The target is a CSD domain-containing protein from the Asgard group.

Target sequence: MKGTIKRILYEKNFGFLSVEDEEKDIFFHRSGVKEDFNDLRDGEEVEFEIEDKERGPQATNIVKI

Starting nanobody, numbered sequentially rather than by an antibody scheme: EVQLLESGGGLVQPGGSLRLSCAASGRTSGLYAYAWFRQAPGKERELVSEILYTGRTFYADSVKGRFTISRDNSKNTLYLQMNSLKPEDTAVYYCNAYEPRRGDYEDYWGQGTLVTVSS

Predicted complex (target, then binder):
Amino acid sequence: MKGTIKRILYEKNFGFLSVEDEEKDIFFHRSGVKEDFNDLRDGEEVEFEIEDKERGPQATNIVKI
Amino acid sequence: EVQLLESGGGLVQPGGSLRLSCAASGRTSGLYAYAWFRQAPGKERELVSEILYTGRTFYADSVKGRFTISRDNSKNTLYLQMNSLKPEDTAVYYCNAYEPRRGDYEDYWGQGTLVTVSS
Repeated sequence: MKGTIKRILYEKNFGFLSVEDEEKDIFFHRSGVKEDFNDLRDGEEVEFEIEDKERGPQATNIVKI
Repeated sequence: EVQLLESGGGLVQPGGSLRLSCAASGRTSGLYAYAWFRQAPGKERELVSEILYTGRTFYADSVKGRFTISRDNSKNTLYLQMNSLKPEDTAVYYCNAYEPRRGDYEDYWGQGTLVTVSS
């Protein structure tokens, strides 16, 4: 899937990305990012997978396009 | 809602050890992670360590090998074992937990416990 980085909380190890046709932004944790989490920036396009985990859906395998 | 209460802070000499505790109560079943943050005077609050609901842990480089984060699920309590303490570890230590929500998150903080490392 493709999406856009919306918000990154560097000091808390997580963020949110937006996807067209999704009303709510999708949570991701630093552990789901294949690249260096600290190099991600708002507005960058990424490719990712959605995994349904015990604590809700999460974006994983996140890479910059 | 979730309530977090830290304990175990105090004065310790360099090279000493302390164990911080954080008792969690309320609706904790949805929490994604627990963390310890610290804030030294005149500095920004920084992440010390984090433990995810999966058991995966993260540590700041400055504490790796000296600090250990853990949870006791039966007591709903988070711990931070701090060994080989240095004066630069002096700070107020905060317990934190969060739960992802649709498009946002819920963030919970304790009031903090002071750790002073001084000869």

All structures and binding changes here are computed predictions, not measurements.

## Candidate 1

Tyr32Asn/Tyr105Phe changes two binder tyrosines. Tyr32 in CDR1 packs against the target's Phe27, His29, Arg55 and Gln58 and hydrogen-bonds to Gln58, while Tyr105 in CDR3 lies against target Leu9, Lys12, Phe14 and Phe16.

Basically, the pair pushes predicted binding sharply downward, and no reliable complex emerges. Losing a whole ring at 32 probably costs more than losing a hydroxyl at 105, but the two aren't separated.

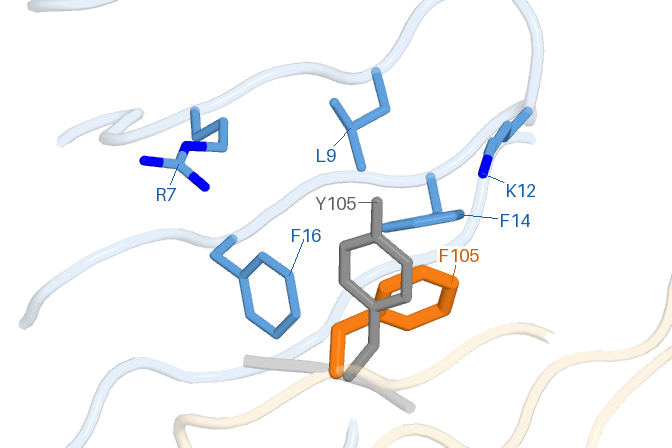
Tyr105Phe near target Leu9, Lys12, Phe14 and Phe16, with the old side chain gray, the new one orange and target residues blue. Each close-up shows one of several predicted models, with close polar atoms joined by dashes; a bond that most other predictions lack is treated as absent in the text.

## Candidate 2

In Gly55Glu/Arg102Pro, the binder's Gly55 (CDR2) has no consistent target contact, and its Arg102 (CDR3) rests against target Lys24.

Against the parent sequence, the predicted advantage goes to the variant. Glu55 stays off the target and Pro102 keeps the Lys24 contact, so contacts alone don't explain it. Proline may stiffen the loop while removing a positive charge beside a lysine. Both mutations carry forward.

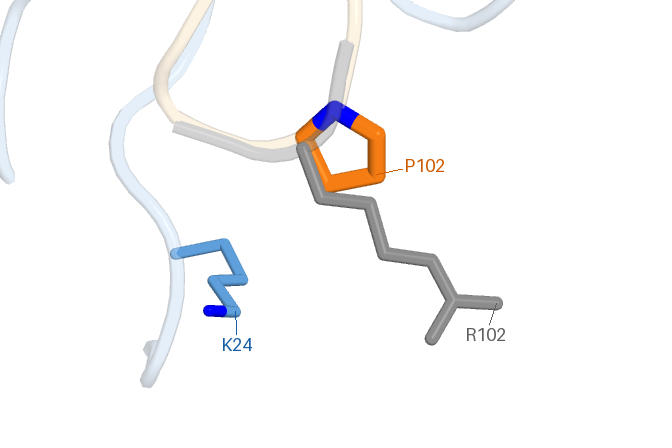
Arg102Pro beside target Lys24.

## Candidate 3

Tyr53Asn/Pro100Tyr/Asp104Phe alters three binder contacts: Tyr53 (CDR2) on target Arg55, Pro100 (CDR3) on target Phe27, and the salt bridge from Asp104 (CDR3) to target Arg7.

The modelled interaction suffers badly, with no dependable pose. Phenylalanine cannot replace a salt bridge, asparagine offers less packing surface, and tyrosine may crowd position 100. Any of these could be responsible.

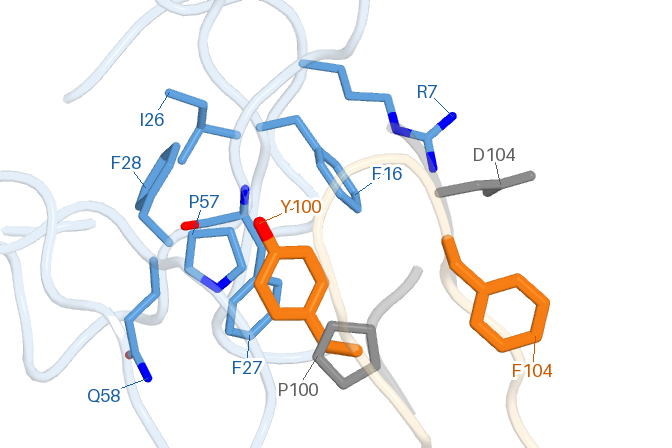
Pro100Tyr and Asp104Phe overlaid on the parent's pose, near target Arg7, Phe16 and Phe27.

## Candidate 4

Gly30Ser/Phe58Leu replaces the binder's Gly30 (CDR1), which only grazes target Arg55, and Phe58 (CDR2), which packs against target His29.

This one pushes predicted binding downward. Ser30 still grazes Arg55, but Leu58 only brushes the target's Asn13 and His29, and binder Glu50 loses its hydrogen bond to Asn13. A flat ring probably suits the histidine better than a branched chain does.

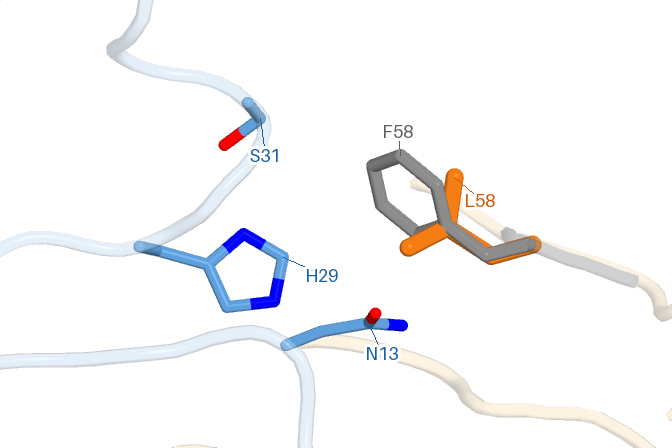
Phe58Leu with target Asn13, His29 and Ser31.

## Candidate 5

Gly30Asp/Asn96Leu changes two binder residues with marginal contacts: Gly30 near target Arg55, and Asn96 (CDR3) near target Lys12.

Variant versus parent sequence: the parent wins by a wide predicted margin, and the variant has no convincing placement. Such light contacts don't explain the drop, though an effect on loop shape is possible.

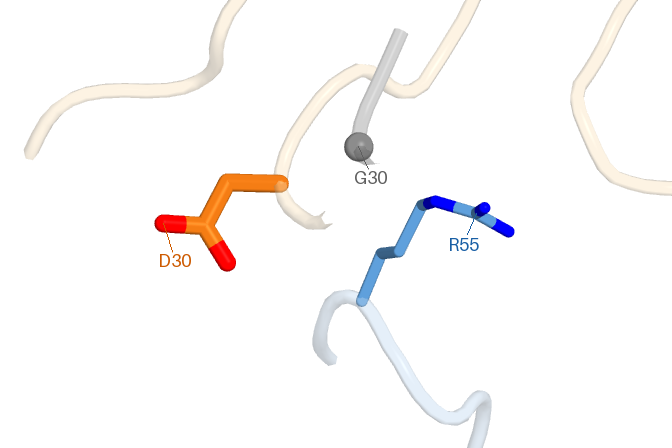
Gly30Asp near target Arg55.

## Candidate 6

Leu31Met/Tyr32Ile sits in CDR1. Binder Leu31 hydrogen-bonds to target Arg55 through backbone, and Tyr32 covers target Phe27, His29 and Arg55 while bonding to Gln58.

The predicted interaction suffers heavily, and the docking becomes uncertain. Methionine could in principle keep a backbone bond, so isoleucine is the likelier problem, having neither tyrosine's ring nor its hydroxyl.

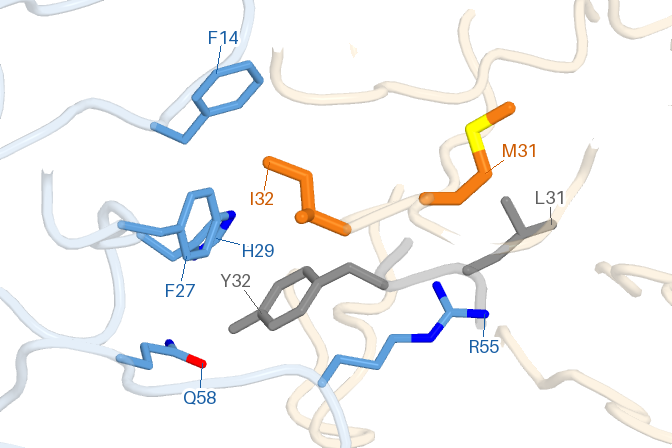
Leu31Met and Tyr32Ile with target Phe27, His29, Arg55 and Gln58.

## Candidate 7

Tyr32Ser/Phe58Tyr/Asp104Trp involves the binder's Tyr32 contacts, Phe58 on target His29, and the Asp104 bridge to target Arg7.

Basically, the trio sends computed binding far downward, without a trustworthy pose. Serine has a hydroxyl but is probably too short to stand in for tyrosine, and tryptophan gives up the charge pair. That leaves the mild change at 58 impossible to judge.

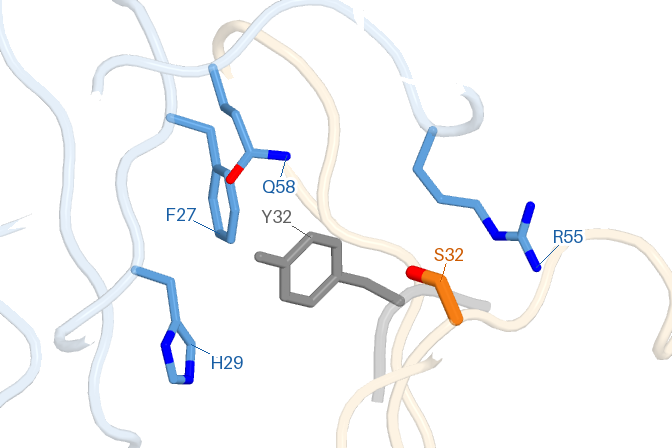
Tyr32Ser overlaid on the parent's pose, with target Phe27, His29, Arg55 and Gln58.

## Candidate 8

In Glu50His/Leu52Ser/Asp104Glu, binder Glu50 (CDR2) hydrogen-bonds to target Asn13 and His29, Leu52 (CDR2) packs against that same histidine, and Asp104 pairs with target Arg7.

Compared with this variant, the parent sequence holds a large predicted advantage. No clear binding mode appears. Glu104 keeps the negative charge, so I suspect the simultaneous change to two of His29's partners.

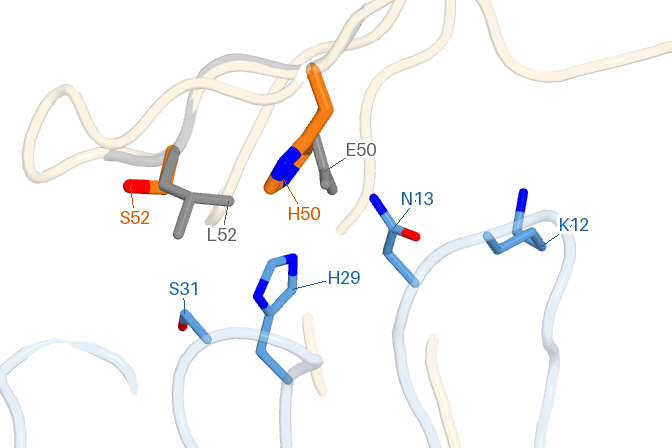
Glu50His and Leu52Ser overlaid on the parent's pose, near target Asn13 and His29.

## Candidate 9

Asn96Ser/Tyr98Arg changes CDR3, where the binder's Asn96 skims target Lys12 and its Tyr98 lies against target Phe14 and Phe27.

The interaction is predicted to suffer greatly, and no reliable complex forms in the model. Tyrosine is a natural partner for two exposed phenylalanines, whereas arginine probably fits them poorly and adds positive charge to an already basic surface.

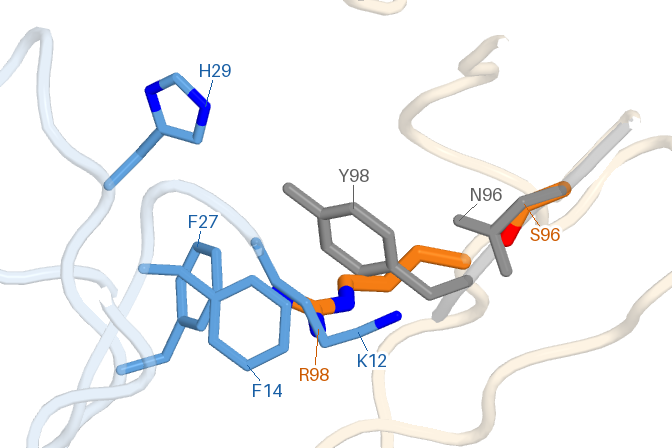
Asn96Ser and Tyr98Arg overlaid on the parent's pose, near target Lys12, Phe14 and Phe27.

## Candidate 10

Tyr32Ile/Tyr98Arg/Gly103Ser replaces both binder tyrosines that touch target Phe27, plus Gly103 (CDR3), whose backbone hydrogen-bonds to the backbone of target Asp25.

Together they push predicted binding steeply downward and leave the pose unresolved. Taking two rings off the target's aromatic patch seems explanation enough, so this says little about serine at 103.

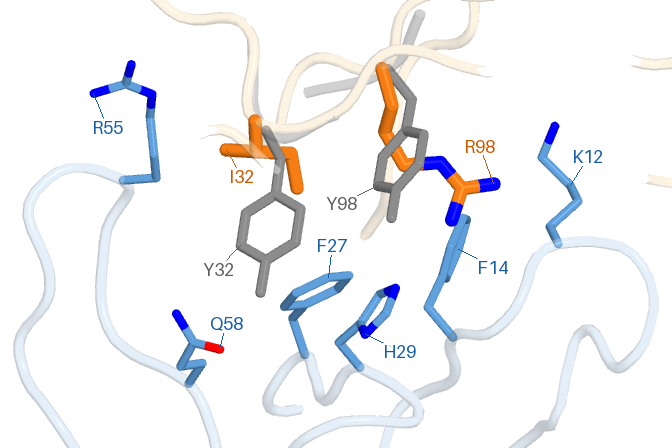
Tyr32Ile and Tyr98Arg overlaid on the parent's pose, with target Phe14, Phe27, His29 and Gln58.

## Candidate 11

Glu50Asn/Arg56Thr is in CDR2. Binder Glu50 bonds to target Asn13 and His29, and binder Arg56 leans on target Ser31.

Head to head, the parent sequence is far ahead in the prediction, and the variant cannot be placed with confidence. Asparagine is shorter than glutamate and uncharged, so it may fail to span both partners. The shorter side chain at 56 could also contribute.

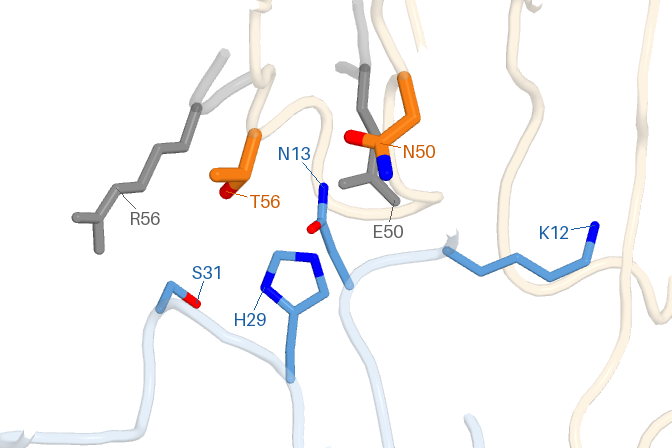
Glu50Asn and Arg56Thr near target Asn13, His29 and Ser31.

## Candidate 12

Gly30Arg/Asn96Trp returns to the binder positions that lightly touch target Arg55 and Lys12, respectively.

The modelled interaction benefits. Binder Arg30 still only grazes Arg55, but Trp96 packs against target Lys12 and Phe14. Binder Tyr105 also gains a hydrogen bond to Lys12, and binder Phe58 reaches the target's own Arg30.

The broad indole plausibly fills unused space between a lysine chain and a phenyl ring. Leucine and serine at 96 appeared in losing variants, but all three had different companions, so tryptophan's share is an inference. Both mutations join the parent sequence.

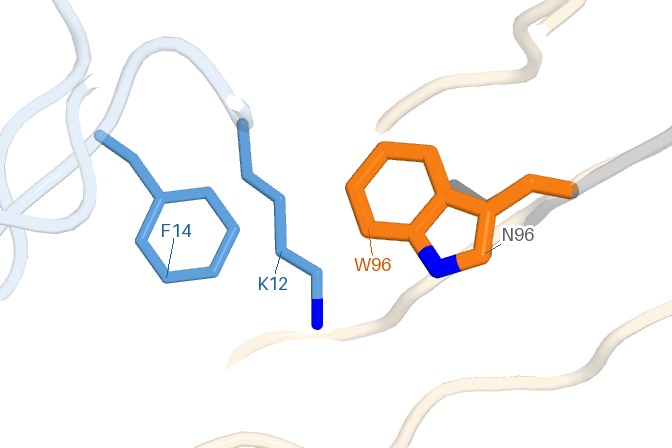
Asn96Trp with target Lys12 and Phe14.

## Candidate 13

Leu31Ala/Leu52Phe changes the binder's Leu31, with its backbone bond to target Arg55, and Leu52, which sits against target His29.

Basically, this drives predicted binding a long way downward. Ala31 hardly contacts Arg55. Phe52 does pack against His29, but binder Tyr32 and Phe58 both lose that histidine, and Glu50 loses its bond to target Asn13. The larger ring may be displacing its neighbors.

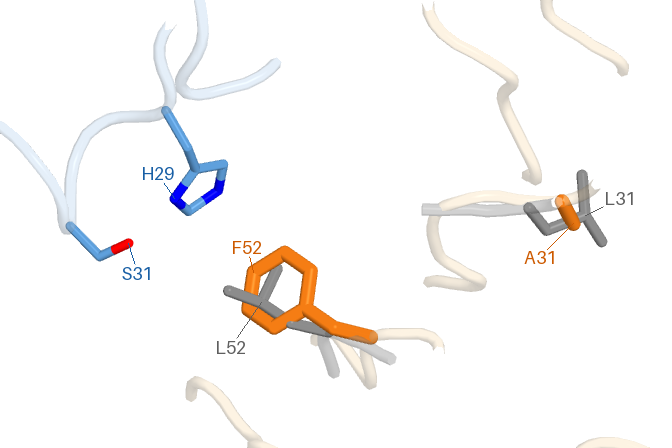
Leu31Ala and Leu52Phe, with target His29 and Ser31.

## Candidate 14

In Ser29Asp/Pro100Val/Arg101Leu, binder Ser29 (CDR1) has a backbone hydrogen bond to target Arg55, Pro100 packs against target Phe27, and Arg101 (CDR3) just brushes target Phe16.

Variant versus parent sequence: the predicted advantage is the variant's. Asp29 keeps the backbone bond, Val100 keeps Phe27, and Leu101 has no lasting target contact. Binder Phe58 loses target Arg30, and binder Gly103 loses its bond to target Asp25.

The contacts don't account for the gain. Adding an acid and removing an arginine may simply suit this basic face. All three mutations carry forward.

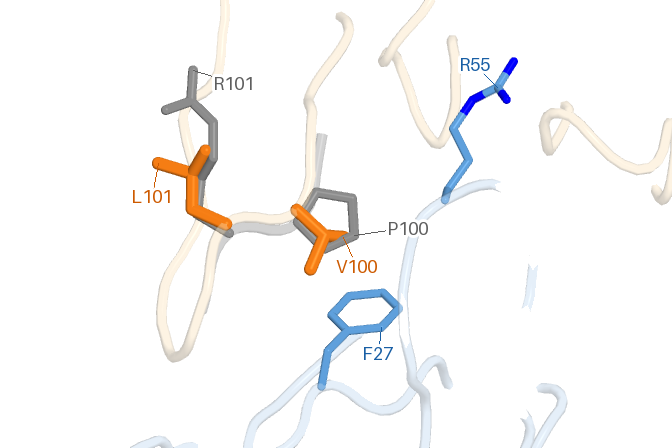
Pro100Val and Arg101Leu, with target Phe27 and Arg55.

## Candidate 15

Ala33Phe/Leu52Phe puts rings at the binder's Ala33 (CDR1), which has no regular target contact, and Leu52, which touches target His29.

The computed interaction suffers severely, with no credible pose. Position 33 adjoins the heavily engaged Tyr32, so extra bulk there may disturb the binder's own packing on top of any crowding at 52.

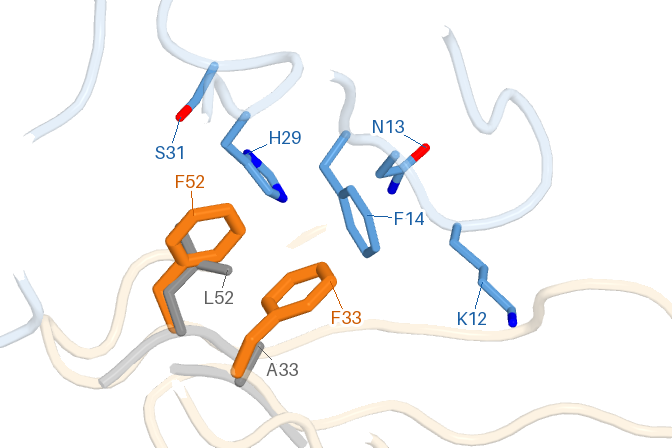
Ala33Phe and Leu52Phe overlaid on the parent's pose, near target Asn13, Phe14 and His29.

## Candidate 16

Leu31Ala/Leu52Phe comes up again, now on the updated parent sequence. Binder Leu31 still bonds to target Arg55, and Leu52 still meets target His29.

The pair pushes predicted binding downward, though less steeply than before. Ala31 keeps the backbone bond and Phe52 packs on His29, while binder Arg56 and Gly103 gain hydrogen bonds to target Ser31 and Asp25. However, binder Glu50 loses its bond to His29, Phe58 loses its packing there, and Tyr32 leaves Arg55. Crowding around the histidine again seems plausible.

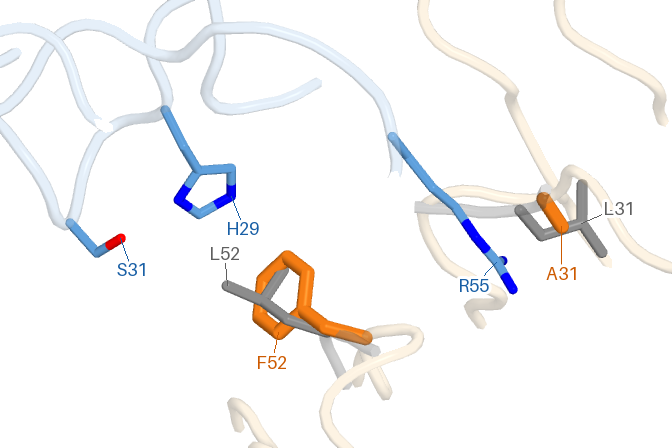
Leu31Ala and Leu52Phe with target His29, Ser31 and Arg55.

## Candidate 17

Leu52Phe/Arg56Pro changes the binder's Leu52, on target His29, and Arg56, which now only skims target Ser31.

Between this variant and the parent sequence, the prediction favors the parent. Neither new residue holds a target contact. Binder Tyr53 comes off target Arg55, and Phe58 comes off His29 and Ser31. Proline may reshape CDR2, compounding an awkward fit at 52.

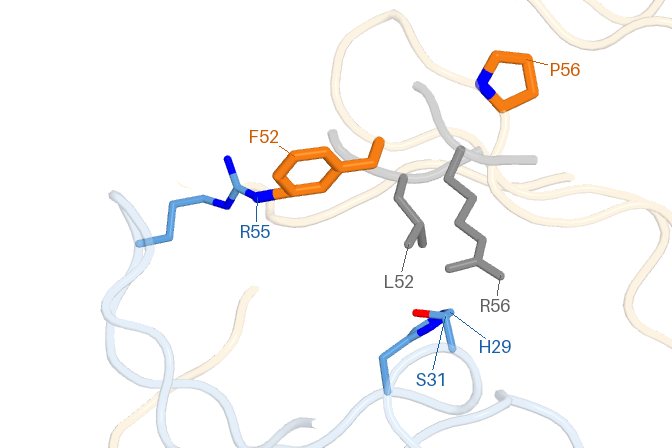
Leu52Phe and Arg56Pro with target His29, Ser31 and Arg55.

## Candidate 18

Tyr32Leu/Leu52Phe replaces two binder partners of target His29. Tyr32 also contacts target Phe27 and Arg55 and bonds to Gln58.

The predicted interaction suffers. Leu32 retains only Phe27, suggesting that an aliphatic chain covers just part of tyrosine's job. Phe52 meets His29, but binder Phe58 loses both His29 and Ser31. New packing by binder Leu47 on target Asn13 and Tyr53 on target Glu54 doesn't compensate.

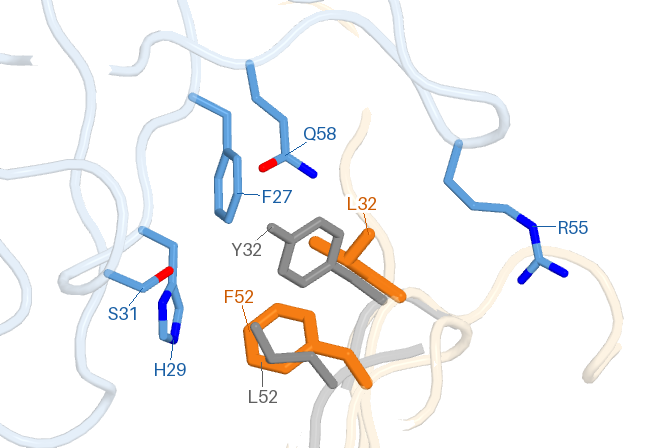
Tyr32Leu and Leu52Phe with target Phe27, His29, Arg55 and Gln58.

## Candidate 19

Leu31Ala/Ala33Phe/Leu52Phe combines changes at the binder's Leu31 (bonded to target Arg55), Ala33 (no steady contact) and Leu52 (against target His29).

Basically, predicted binding falls a long way, and no dependable pose remains. The same parent keeps a pose with Leu31Ala/Leu52Phe alone, so Ala33Phe accounts for the further drop in this background, probably through excess bulk.

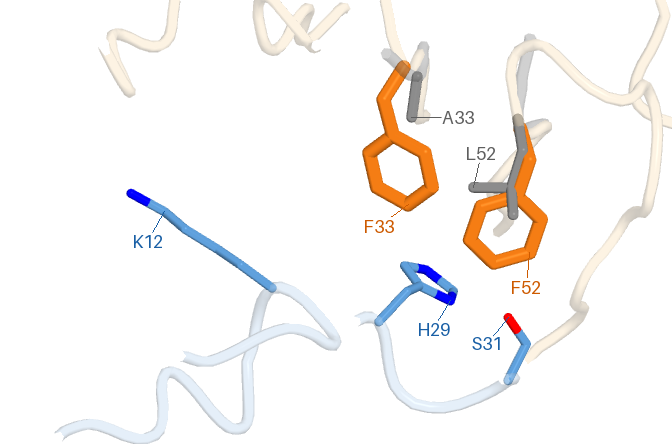
Ala33Phe and Leu52Phe overlaid on the parent's pose, near target Lys12, His29 and Ser31.

## What the predictions favor

The best design is candidate 14, which carries Ser29Asp/Gly30Arg/Gly55Glu/Asn96Trp/Pro100Val/Arg101Leu/Arg102Pro. It has a confidently modelled interface and is predicted to bind far better than the start.

Final sequence: EVQLLESGGGLVQPGGSLRLSCAASGRTDRLYAYAWFRQAPGKERELVSEILYTERTFYADSVKGRFTISRDNSKNTLYLQMNSLKPEDTAVYYCWAYEVLPGDYEDYWGQGTLVTVSS

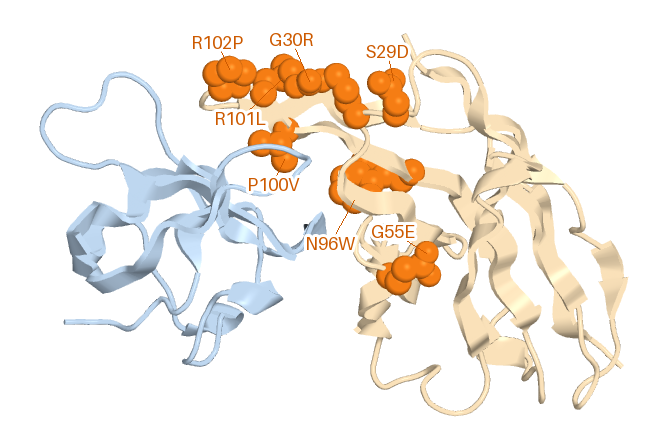
The final complex, with the target pale blue, the binder pale orange and side chains that differ from the start as orange spheres.

Mutations always came in groups, so most preferences are inferred. Above all, the predictions favor aromatic cover for the target's exposed Phe14, Phe16 and Phe27. Binder Tyr32, Tyr98 and Tyr105 supply it, and Trp96 extends it across Lys12 and Phe14. A compact proline or valine fits at 100, and proline suits 102, beside target Lys24.

Around target His29, the favored binder set is Glu50 for hydrogen bonds, Leu52 for modest bulk and Phe58 for a ring. Every variant with Phe52 loses, and wherever a pose survives, Phe58 has left the histidine.

The target's basic residues are met by binder Asp104 (a salt bridge to Arg7), Asp107 (a salt bridge to Lys12) and framework Phe37 (packing on Lys12). Target Arg55 takes backbone bonds from binder positions 29 and 31 and packing from Tyr32 and Tyr53. Less positive charge on the binder may help, although Gly30Arg shows that this is no strict rule.

The predictions argue against removing the ring at binder positions 32, 58 or 98, replacing Glu50, trading Asp104 for an aromatic, or putting phenylalanine at 33 or 52.